User: The target is an acetyltransferase from Streptosporangiales.

Target sequence: MSPSPDVVVGAGDLAARYHAEIRHLYDEVFLRPPFLFQDGAAEAHEAELLRLRADATFTVAVGSAGARIAGFAYGHRLPVDHRWWGRFPTPLDEELTREWEGRTFAVVDLAVRPGLRRRGWATRLLGALLASRDEERAVLSVQPDATAAHALYLRTGWRLVGRKGPIPGTVPPYWDIYLRELPPPRR

Starting minibinder: SEKEKQMEAVKILKLAFELFKEFLKEFKKENGGDEKKVEELMVTFFDLASEFAKENGLEFRYLFLQ

Expert: Every structure and effect on binding discussed here is a computed prediction, not a measurement.

User: What do E39->G, F46->M, E59->M and L65->F do to the binder?

Expert: They are predicted to be very harmful. No reliable complex emerges, so the cause is uncertain. In the starting design, E39, F46 and L65 all lie against the target's helix spanning A44 to R51, so disturbed packing there is plausible.

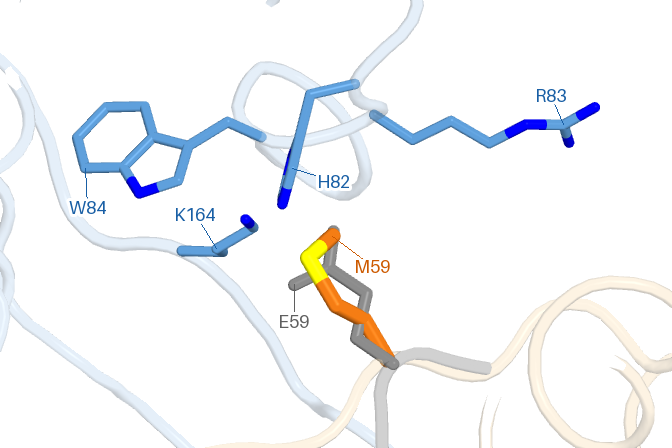
E59->M overlaid on the parent's pose near target R83, W84 and K164, with the old side chain gray, the new orange and target residues blue. These views use one predicted model apiece and draw its polar contacts as dashes; the text counts only contacts that most of the models share.

User: What about G57->H, E59->Q, Y62->F and L65->V?

Expert: This design ranks far lower, with no dependable placement. The parent's loop residue G57 makes a backbone hydrogen bond to target R87, and its Y62 hydrogen-bonds to target S141, but no single substitution can be blamed.

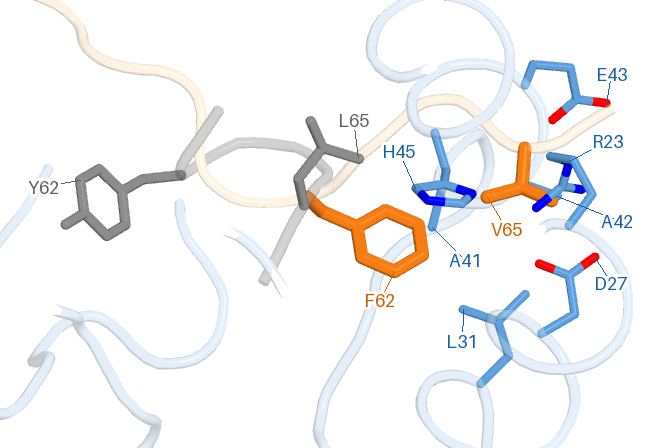
Y62->F and L65->V overlaid on the parent's pose, with target D27, L31 and H45.

User: And F17->W, E59->Q, R61->K and Q66->L?

Expert: The set is predicted to be very harmful, and its position is uncertain. Leucine cannot reproduce Q66's side-chain hydrogen bonds to target Q143 and the L36 backbone, while tryptophan may crowd target G40 and A44, where F17 rests.

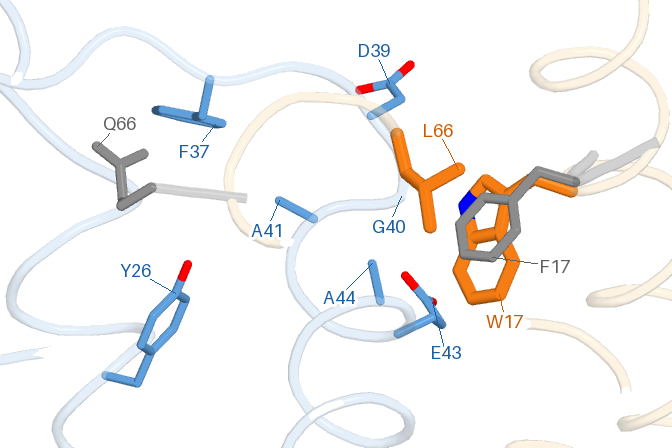
Q66->L and F17->W overlaid on the parent's pose, with target Y26, G40 and A44.

User: How do E59->M, L63->E and L65->I fare?

Expert: They rank far lower, again without a trustworthy complex. The parent's L63 lies against target G169, where a charge may be unwelcome, and isoleucine's branching may fit poorly in place of L65.

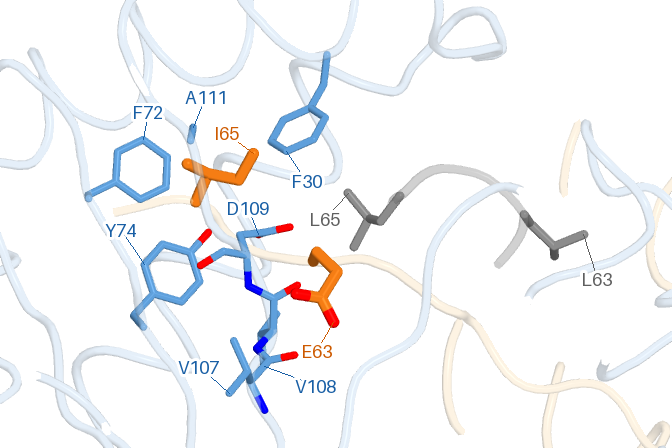
L65->I and L63->E overlaid on the parent's pose, with target F30, V108 and D109.

User: What happens with Q6->E, K21->L and Y62->F?

Expert: This design ranks far higher and becomes the parent. In the binder's first helix, E6 keeps the contact with target P168 and adds a salt bridge to R87, while L21 touches target E43 as lysine did. In the third helix, F62 gives up the hydrogen bond to target S141 but stays nestled against I167, T170 and W175, and adds K164. That partly nonpolar pocket may not need a hydroxyl, though the three substitutions share the credit.

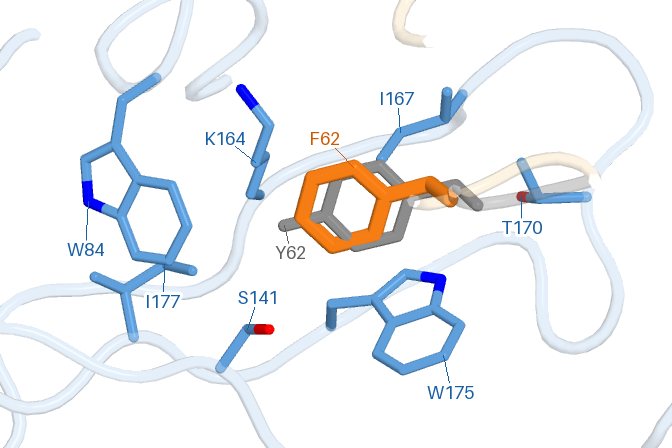
Y62->F among target S141, K164, I167, T170 and W175.

User: What about L21->F, F46->L, E59->D and L65->D?

Expert: They are predicted to be very harmful, yielding no convincing arrangement. Aspartate would replace L65's nonpolar contact with a negative charge beside target E48, one possible cause.

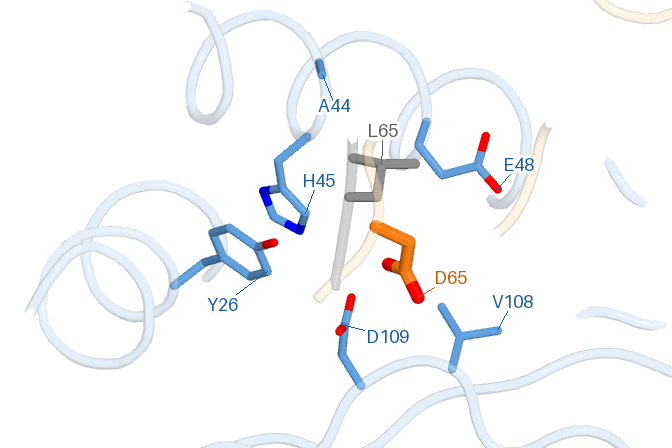
L65->D near target A44, H45 and E48.

User: And M42->Q, D47->N, G57->N and Q66->R?

Expert: These are predicted to be helpful, and all four carry into the new parent. At the binder's end, R66 trades glutamine's hydrogen bonds for a salt bridge with target D109, still touching Y26 and F30. N57 keeps the backbone bond to target R87 and adds a hydrogen bond to R83. In the second helix, N47 hydrogen-bonds to target R51 in place of a salt bridge, and Q42 shifts from target E43 and E46 toward L50. The new polar pairings may help, but none is tested alone.

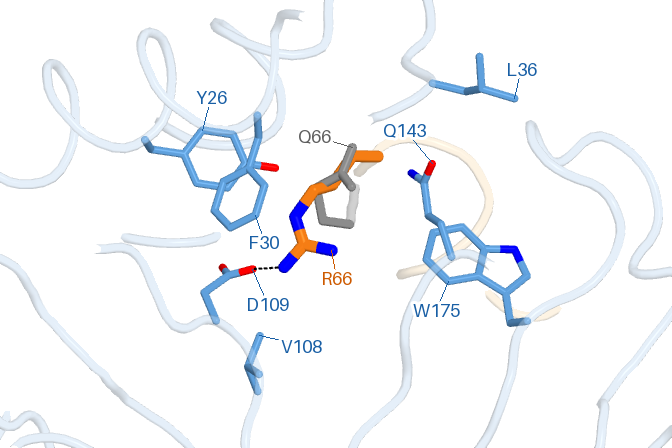
Q66->R near target Y26, F30 and D109.

User: What do E40->S, E59->D and L65->G do?

Expert: The design ranks lower. Binder position 40 has no lasting contact either way. D59 loses the salt bridge to target K164 and hydrogen-bonds to H82 instead. Glycine removes L65's packing against target A44, H45 and E48, probably leaving a gap.

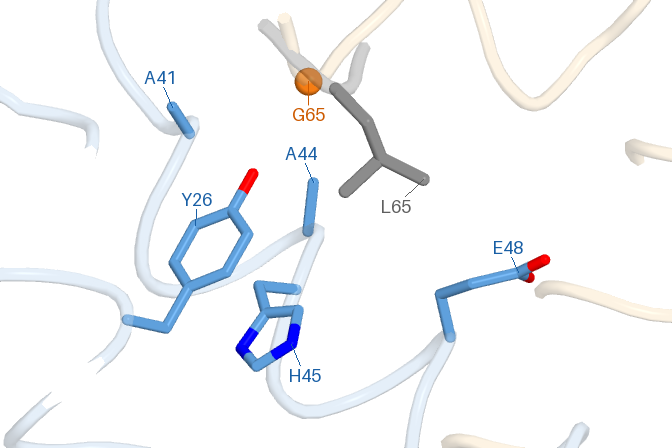
L65->G near target A44, H45 and E48.

User: How about L21->M, Q42->R, E59->Y and F62->W?

Expert: Together they rank far lower, and cannot be placed reliably. Tyrosine cannot keep E59's salt bridge to target K164, and tryptophan may overfill the pocket holding F62.

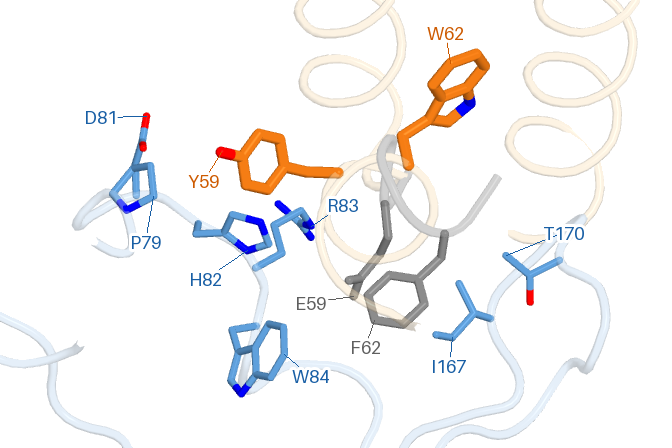
F62->W and E59->Y overlaid on the parent's pose, with target R83, W84 and I167.

User: And F17->Y, L21->I, N57->K and F60->K?

Expert: This combination is predicted to be very harmful, with its binding mode unresolved. K57 would bring a positive charge toward target R83 and R87, where asparagine makes hydrogen bonds, so repulsion is one possibility.

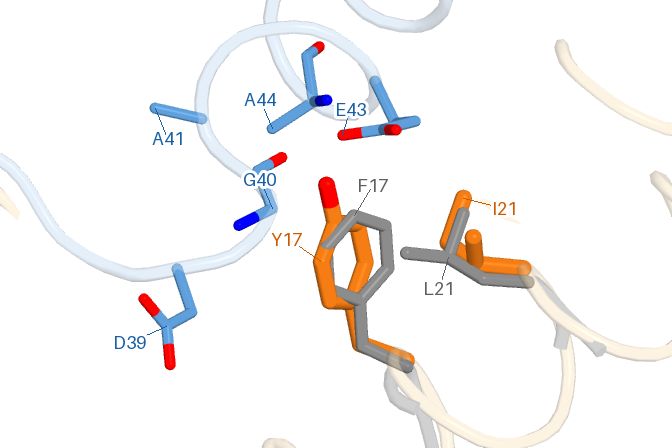
F17->Y and L21->I overlaid on the parent's pose, with target G40, E43 and A44.

User: What about K5->R, E59->D and L65->G?

Expert: It ranks lower. Binder position 5 stays off the interface, D59 loses target K164, and G65 only grazes the target. Both designs pairing E59->D with L65->G fall behind, which implicates that pair without separating its members.

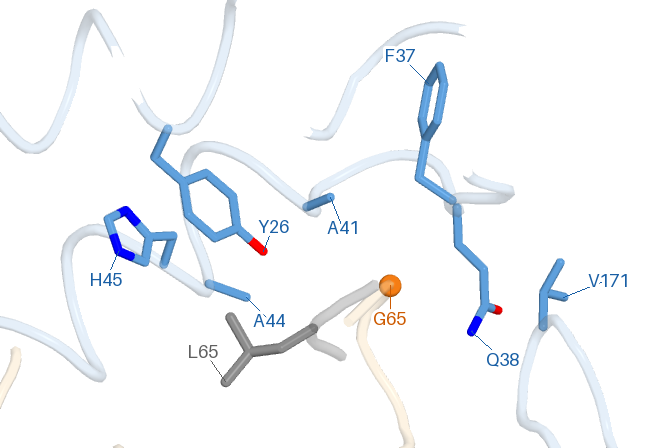
L65->G with target Y26, Q38, A44 and H45.

User: What comes of N57->D, E59->D, R61->H and R66->Q?

Expert: They are predicted to be harmless, ranking about level, and the parent stays. H61 loses the salt bridge to target E48, and Q66 swaps the one to D109 for hydrogen bonds with Q143 and the L36 backbone. Possibly in compensation, D57 pairs with target R83, and D59 with R87 and K164. Since E59->D is tolerated here, L65->G looks the likelier cause of those two earlier drops.

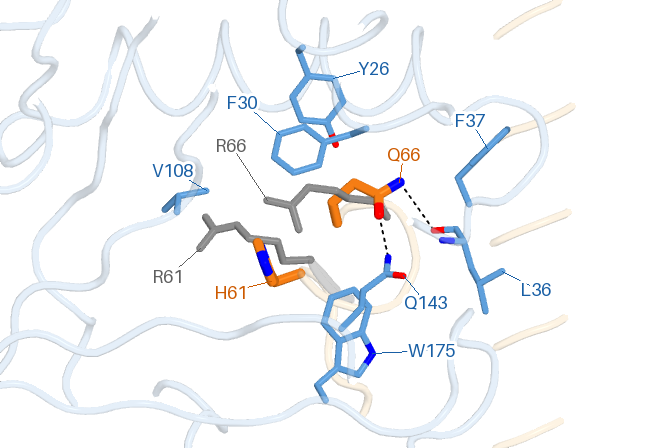
R66->Q and R61->H near target Y26, L36, V108 and Q143.

User: And E6->V, E39->Q and F46->A?

Expert: The result ranks far lower. V6 and Q39 keep their packing but lose salt bridges to target R87 and R53, respectively. A46 still touches target A47 and R51, but no longer reaches A44 or E48. Both charge pairing and the ring's coverage may matter.

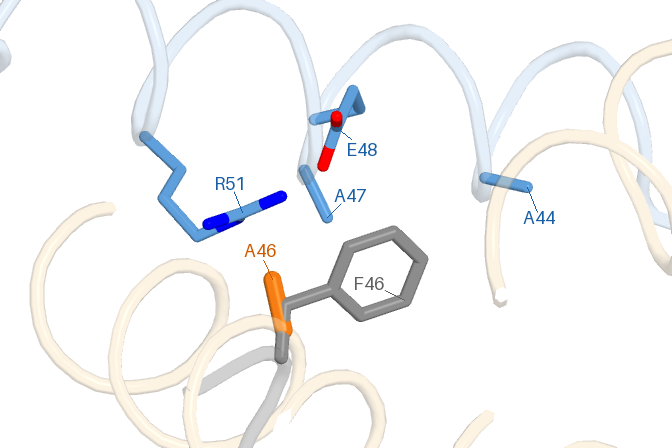
F46->A against target A44, A47, E48 and R51.

User: How do Q42->R, S50->A, F62->Y and R66->Q fare?

Expert: They are predicted to be very harmful. R42 leaves target A47 and L50 for E46, and binder position 50 loses a faint contact. Y62 regains its hydrogen bond to target S141, while Q66 loses D109 without recovering glutamine's earlier bonds. Since R66->Q also appears in the level design, these contacts don't readily explain so large a drop.

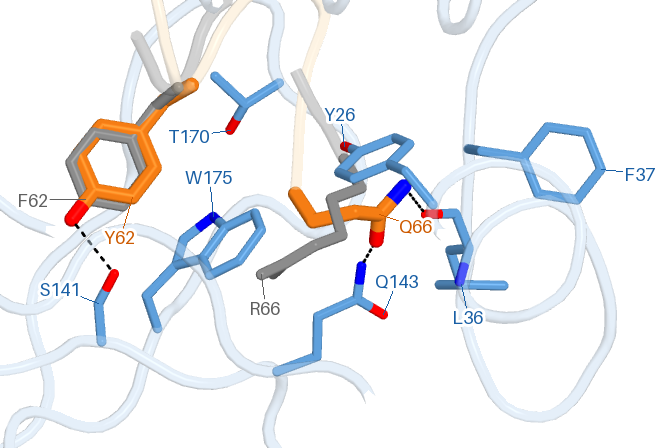
F62->Y and R66->Q near target Y26, S141, Q143 and W175.

User: What about F46->S, R61->S, F64->V and R66->L?

Expert: This design ranks far lower, and it sits differently on the target. S46 leaves the target's helix for T170 and P173, S61 moves from target E48 to F30 and L36, V64 makes a backbone bond to target Q38, and L66 has no stable contact. Removing two rings and two arginines probably strips away what orients the binder.

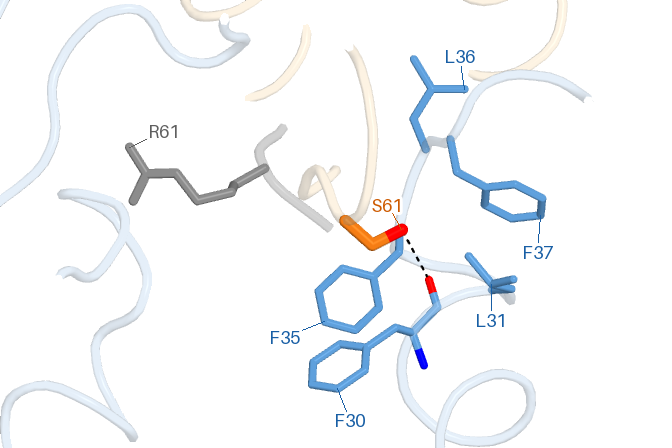
R61->S near target F30, F35 and L36, with the parent overlaid on the new pose.

User: And F17->Y, Q42->L, F60->M and L65->F?

Expert: The set is predicted to be harmful. Y17 gains hydrogen bonds to the target backbone at G40 and A44 but loses packing on E43 and A44. L42 trades target L50 for E46, M60 makes no lasting contact, and F65 loses target H45. The binder's salt bridges to target R53 and E48 also disappear, suggesting a poorer fit along that helix.

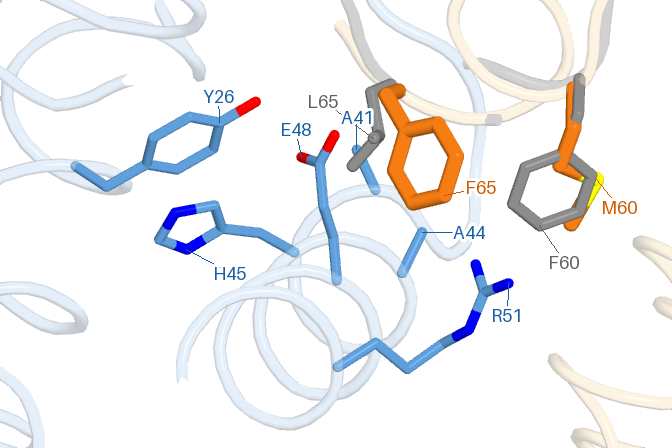
L65->F and F60->M near target A44, H45, E48 and R51.

User: Which design is best overall, and what does this target want?

Expert: The best carries Q6->E, K21->L, Y62->F, M42->Q, D47->N, G57->N and Q66->R. It ranks far higher than the start, with a confidently predicted interface.

Its sequence: SEKEKEMEAVKILKLAFELFLEFLKEFKKENGGDEKKVEELQVTFFNLASEFAKENNLEFRFLFLR

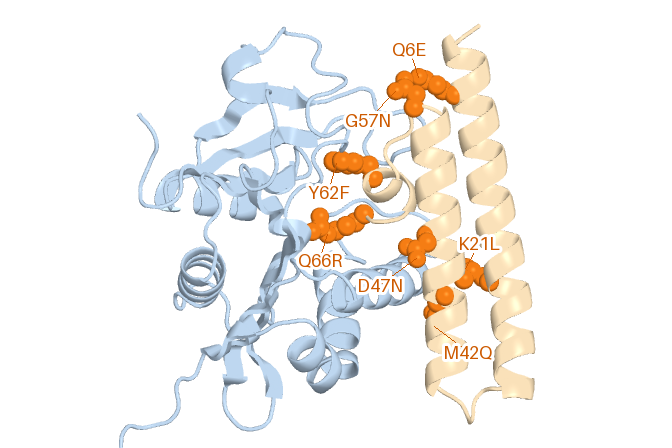
The final complex, with the target pale blue, the binder pale orange and side chains differing from the start as orange spheres.

The predictions favor nonpolar packing along the target's helix from A44 to R51, through the binder's F17, F46 and L65, and a phenylalanine at binder position 62 in the pocket by target I167 and W175. Around these, they favor complementary charges: binder E6 with target R87, E39 with R53, and an acid at 59 with K164. Binder position 57 accepts asparagine or aspartate beside target R83. Arginines at binder 61 and 66 pair with target E48 and D109, though they appear replaceable alongside other changes.

Because substitutions always come in groups, the cautions are inferences. The predictions disfavor shrinking binder F46, replacing L65, enlarging the rings at 17 or 62, and putting a positive charge at 42 or 57.